An aspartate on a β-strand was the most distinctive residue of the site, a charged group among aromatic and aliphatic side chains from neighbouring helices and loops. The target was a DUF2442 domain-containing protein, and the binder was a nanobody.

Target sequence: MIPEVVDAKYVRDYIVFIRFADGKAGTVDLKDVLQGPMFQPLRNKDIFCQFQIHPEFKTLFWDNGADIAPEFLYEQLRVPEAV

Starting nanobody: QVQLVESGGGLVQPGGSLRLSCAASGFSFRYYAMNWVRQPPGKGLEWVSGIGSIKGTTTYADSVEGRFTIIRDNDKKMVYLQMTSLKTEDTAVYYCAKDNLGHPNYNLEYLSIGSEGQGTQVTVSS

All structures and binding outcomes were predictions, with no experimental measurements behind them. Numbering ran sequentially along each chain, not by an antibody scheme. Each variant was built on and compared with the reference, the best design up to that point.

## Position 103

With H to G at binder position 103, predicted binding rose above that of the start. Histidine had rested against target M38 and F39. Glycine instead formed a backbone-to-backbone hydrogen bond with the strand aspartate, D67, while binder P104 and N105 took over the packing. Removing the side chain probably let the loop settle against the strand. This variant became the reference.

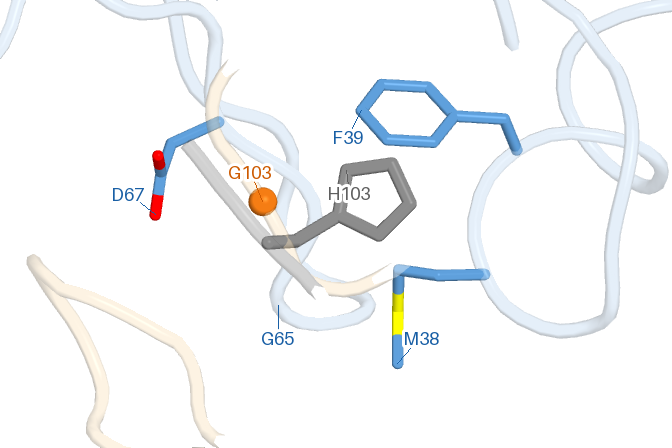
H to G at position 103 near target M38, F39 and D67, with the old side chain gray, the new residue orange and target residues blue. These views use one predicted model apiece and draw its polar contacts as dashes; only those that persist from model to model count as bonds in the text.

## Position 57

The variant with T to Y at position 57 was predicted to associate about as readily as the reference. Tyrosine kept the contact with target M38 and added N64 and G65, while binder Y106 left target G36. The broader contact brought no evident benefit and was not retained.

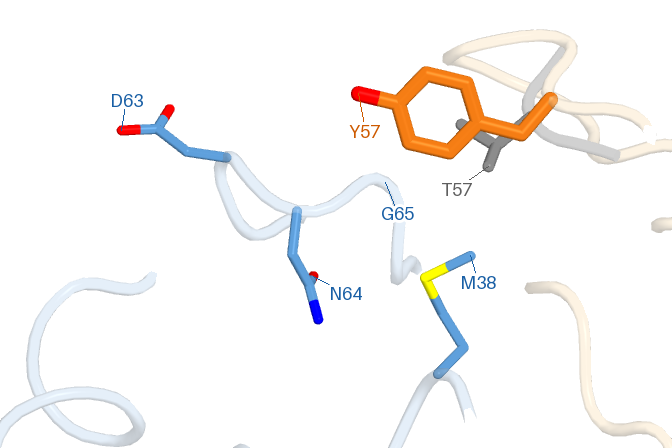
T to Y at position 57, with target M38, N64 and G65.

## Positions 103 and 106

G to N at position 103 with Y to G at position 106 was predicted to reduce affinity. Asparagine hydrogen-bonded to target G65 and D67 but displaced binder P104 and N105 from target M38 and F39. Glycine lost the tyrosine's packing against target G36 and P37. Either change could have been responsible, and neither was kept.

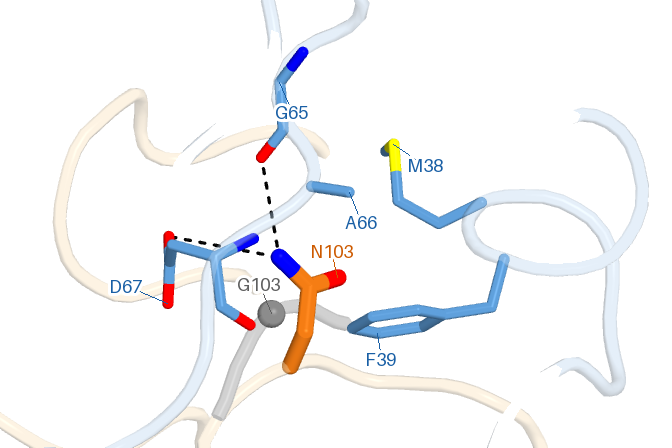
G to N at position 103, with target M38, F39, G65 and D67.

## Position 102

G to R at position 102 sent computed binding far below the reference. Glycine had only grazed target D67, I68 and A69, and the arginine variant could not be placed reliably. There may have been no room for a long side chain so near the strand.

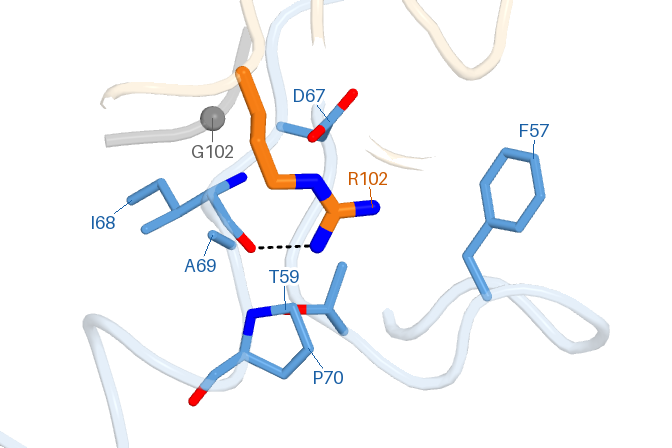
G to R at position 102, with target D67, I68 and A69.

## Positions 31 and 53

With Y to R at position 31 and S to A at position 53, the binder was expected to associate about as readily as the reference. Arginine retained target I2 but exchanged packing against F57 and P70 for a hydrogen bond to the F57 backbone. Alanine lost serine's bond to target D67. New packing between binder Y32 and target E71 may have compensated, and the reference stood.

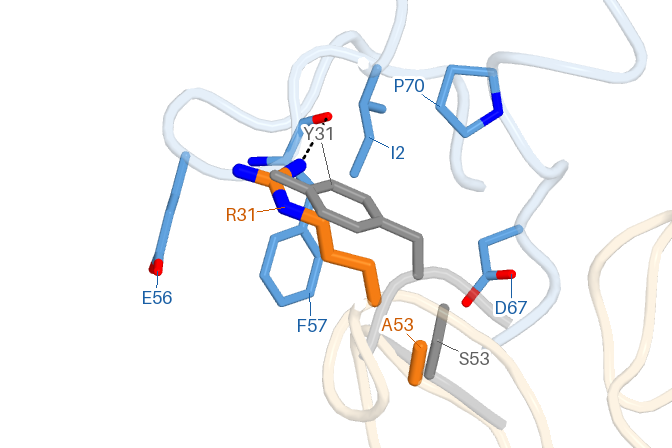
Y to R at position 31 and S to A at position 53, with target I2, F57 and D67.

## Position 106

Y to D at position 106 was predicted to enhance affinity and was carried forward. Tyrosine had lain against target G36 and P37, whereas aspartate scarcely reached them. The contacts did not explain the gain, although a small charged residue may have suited an exposed position.

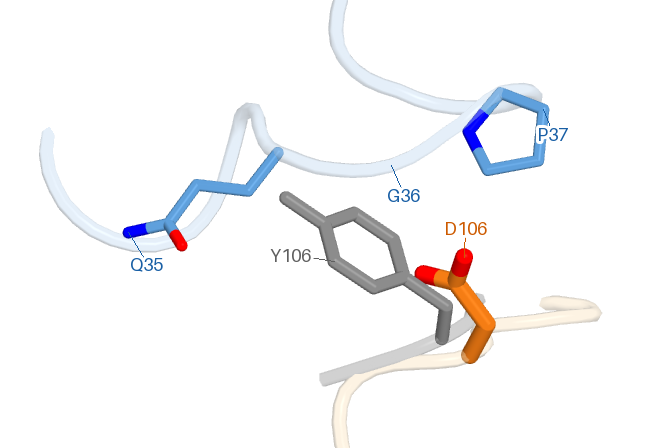
Y to D at position 106, with target Q35, G36 and P37.

## Position 100

After N to F at position 100, modelled binding fell. Both residues made only glancing contact with target A69 and F72, so the ring added no useful packing, and the contacts left the decline unexplained.

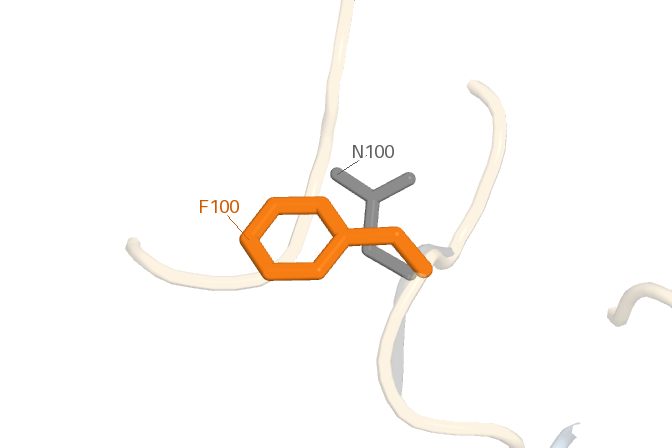
N to F at position 100, with no target residue near enough to draw.

## Position 107

The variant with N to G at position 107 was predicted to associate about as readily as the reference, which stayed in place. A marginal contact with target Q35 disappeared, as did a bond from binder G103 to the target D67 side chain, while binder D106 settled against target P37. The asparagine appeared dispensable.

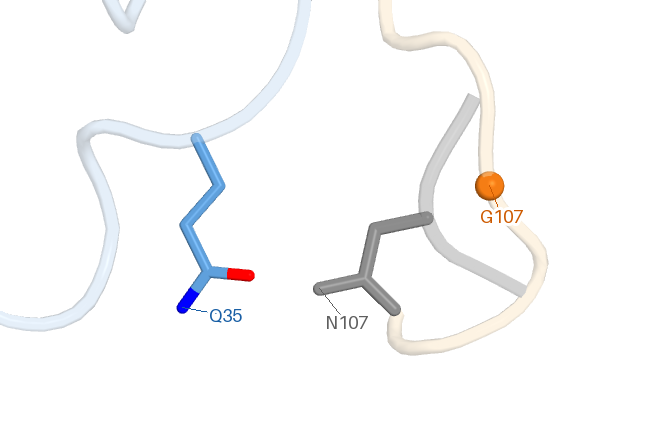
N to G at position 107, with target Q35.

## Positions 30 and 101

R to V at position 30 with L to F at position 101 reduced predicted affinity. Valine forfeited arginine's salt bridge with target E56 and most of its contact with F57. Phenylalanine kept target V33, F72 and the backbone bond with A69, but lost F39. Lost charge pairing and poorer hydrophobic fit were both plausible causes.

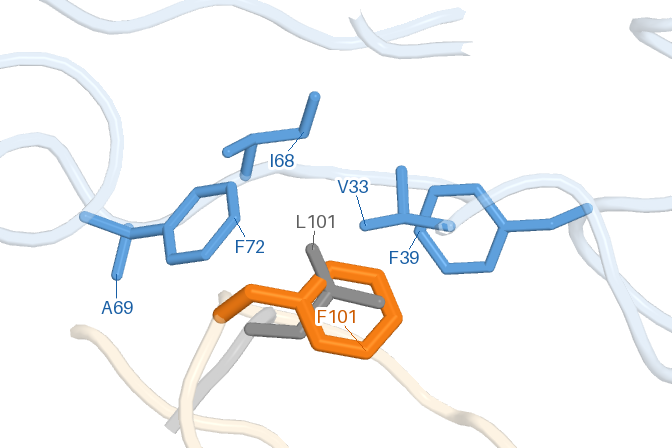
L to F at position 101, with target V33, F39, A69 and F72.

## Positions 32 and 110

With Y to G at position 32 and Y to W at position 110, computed binding dropped steeply. Glycine removed both the packing against target A69 and the hydrogen bond to E71. Tryptophan kept target F72 and added V33. The loss at position 32 seemed the likelier cause, although it was not tested alone.

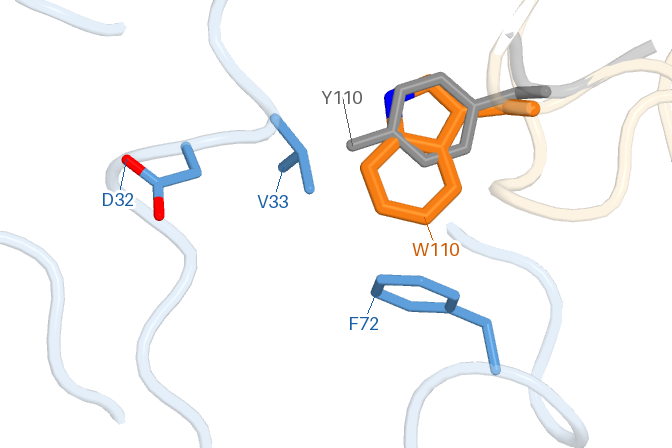
Y to W at position 110, with target D32, V33 and F72.

## Positions 31 and 54

Y to F at position 31 with I to M at position 54 gave a variant expected to associate less readily than the reference. Phenylalanine held target I2 and F57 but lost P70. Methionine extended isoleucine's contacts to target T59, yet the backbone at position 54 no longer bonded to target D67. Either loss may have outweighed the extra reach.

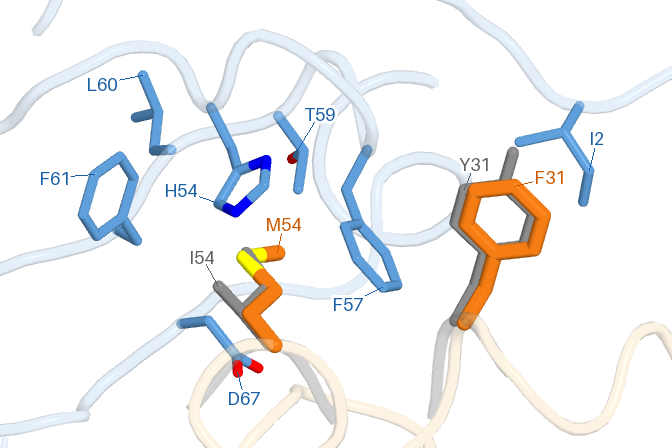
I to M at position 54 and Y to F at position 31, with target I2, H54, F57, F61 and D67.

## Positions 53 and 106

S to R at position 53 with D to E at position 106 was predicted to reduce affinity. Arginine replaced serine's hydrogen bonds to target D67 with a salt bridge, and glutamate packed against target G36 and P37. However, binder S28, Y31 and Y32 lost target I2, P70 and A69, respectively, suggesting that the added bulk disturbed the neighbouring loop.

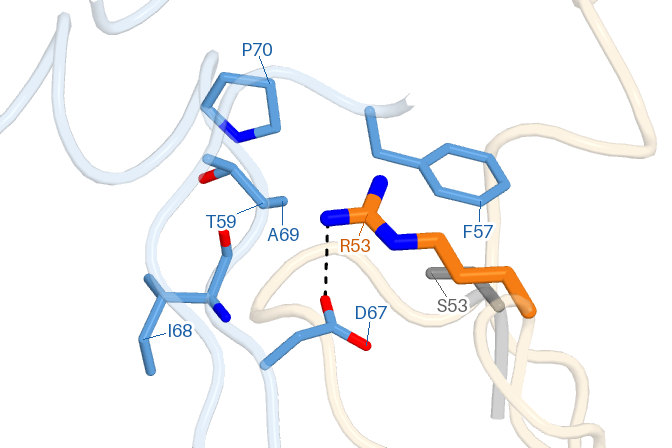
S to R at position 53, with target F57, D67 and I68.

## Position 32

Y to R at position 32 lowered modelled binding. Arginine still met target A69 and turned the hydrogen bond with E71 into a salt bridge, but binder Y31 lost target P70. Charge pairing apparently could not replace the fit of the aromatic ring.

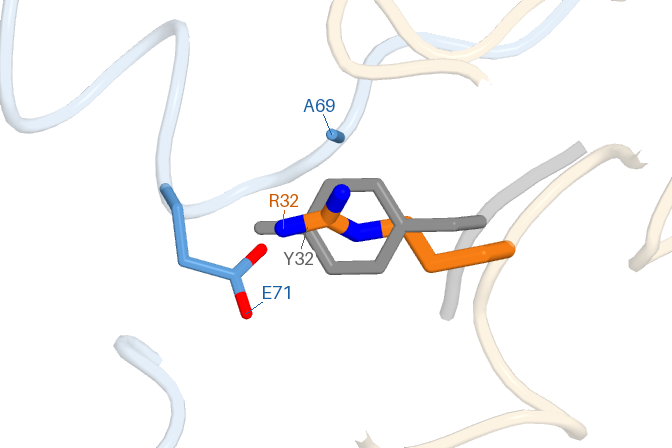
Y to R at position 32, with target A69 and E71.

## Positions 52 and 110

The variant with G to S at position 52 and Y to W at position 110 was predicted to associate far more readily, and it became the reference. Where glycine had only brushed target D67, serine hydrogen-bonded to the backbone of target G65, against which binder T57 now also packed. Position 110 moved from target F72 to V33. Both changes may have helped, but neither was isolated.

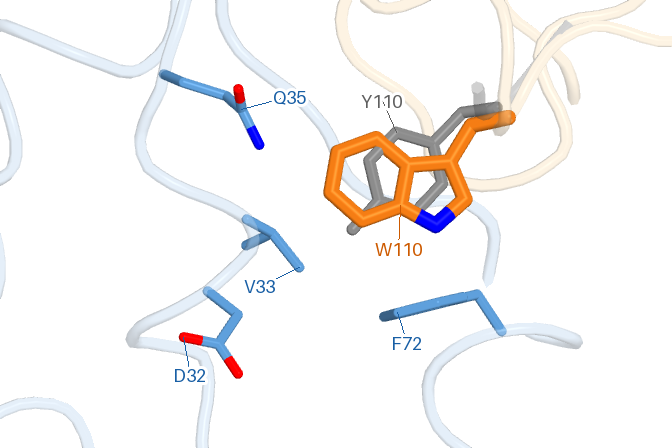
Y to W at position 110, with target D32, V33, Q35 and F72.

## Position 31

Y to W at position 31 was predicted to reduce affinity. Tryptophan retained target I2 and P70 but traded packing against F57 for a bond to its backbone. Binder S52 and T57 both lost target G65, so the larger ring may have shifted the binder's seating.

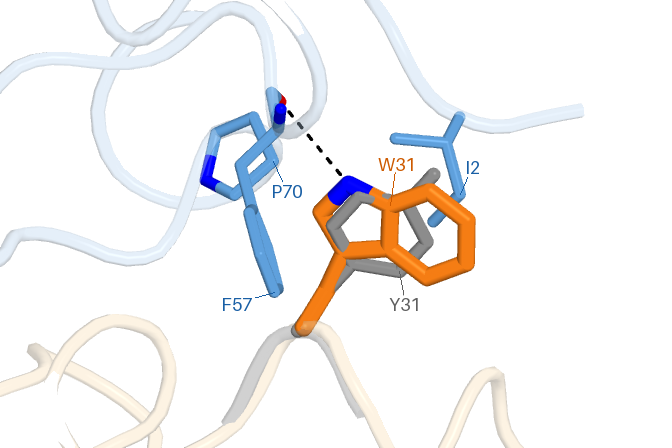
Y to W at position 31, with target I2, F57 and P70.

## Position 104

With P to L at position 104, predicted binding went down. Both residues lay against target M38, but binder T57 lost target G65. Proline's restricted backbone may have maintained a loop shape that leucine could not.

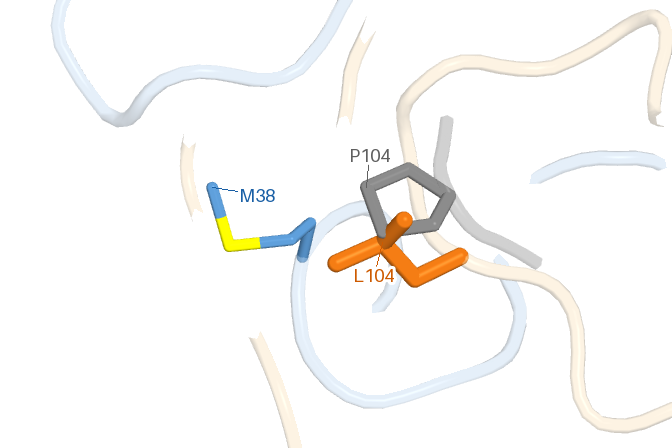
P to L at position 104, with target M38.

## Positions 57 and 104

T to R at position 57 with P to K at position 104 gave a binder expected to associate far less readily than the reference. Arginine kept threonine's contacts and added target N64, whereas lysine left target M38 for V33 and Q35. Binder T59 also lost M38, and the backbone pairing of binder G103 with target D67 broke. This again suggested a structural role for proline, though arginine may have contributed.

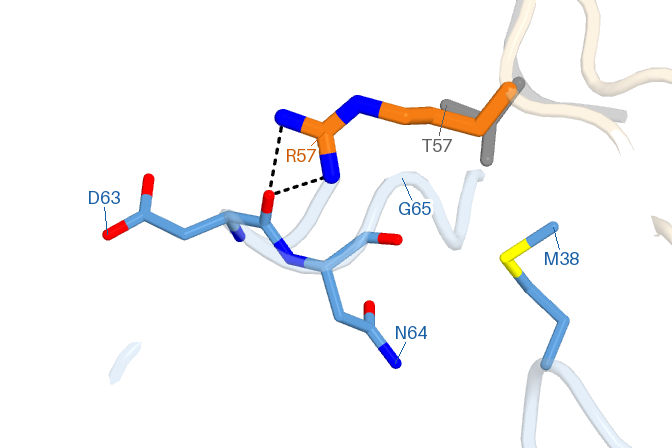
T to R at position 57, with target M38, N64 and G65.

## Position 52

S to N at position 52 was predicted to reduce affinity. Asparagine preserved the bond to target G65 and packed against D67, which gained hydrogen bonds from binder S53 and G103. Binder L101, however, lost target F39, so the polar gains may have come at the expense of hydrophobic packing.

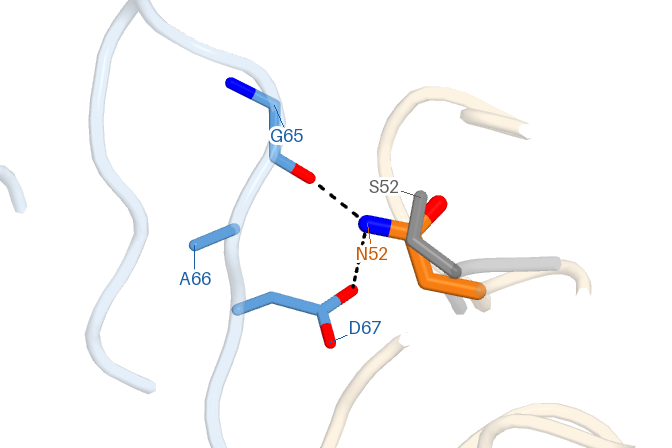
S to N at position 52, with target G65, A66 and D67.

## The preferences of the site

The best design carried G to S at position 52, H to G at position 103, Y to D at position 106 and Y to W at position 110. Its predicted binding far exceeded that of the start, and its interface was modelled with confidence.

Final nanobody: QVQLVESGGGLVQPGGSLRLSCAASGFSFRYYAMNWVRQPPGKGLEWVSGISSIKGTTTYADSVEGRFTIIRDNDKKMVYLQMTSLKTEDTAVYYCAKDNLGGPNDNLEWLSIGSEGQGTQVTVSS

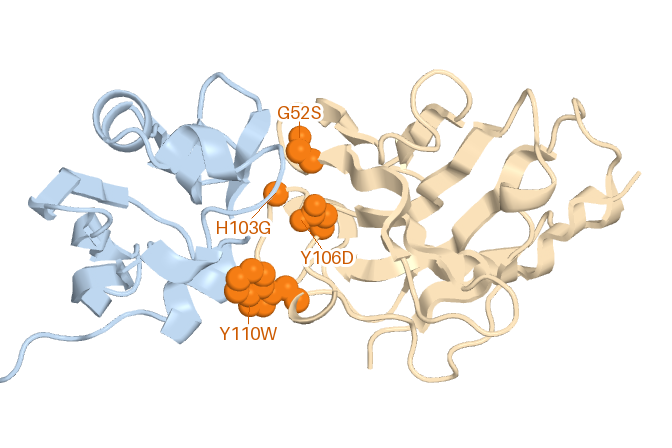
The whole final complex, with the target pale blue, the binder pale orange and the side chains that differ from the start as orange spheres.

The predictions favored a binder that approached the target's G65 to D67 strand closely, with serines at positions 52 and 53, glycines at 102 and 103, and several hydrogen bonds made through the backbone. Hydrophobic packing surrounded this polar centre: binder I54 met target H54, F57 and F61, binder L101 met target V33, F39 and F72, and binder P104 and W110 met target M38 and V33, respectively. On one flank, binder R30 paired with target E56, while tyrosines at 31 and 32 covered target I2, F57, A69 and P70 and bonded to E71. Several of these preferences rested only on paired changes.

Aspartate was favored at binder position 106, while position 57 tolerated tyrosine and 107 tolerated glycine. The predictions argued against bulk beside the strand, phenylalanine at 100, and replacement of the binder's P104 or Y32. Added salt bridges and hydrogen bonds did not reliably help when established packing was lost.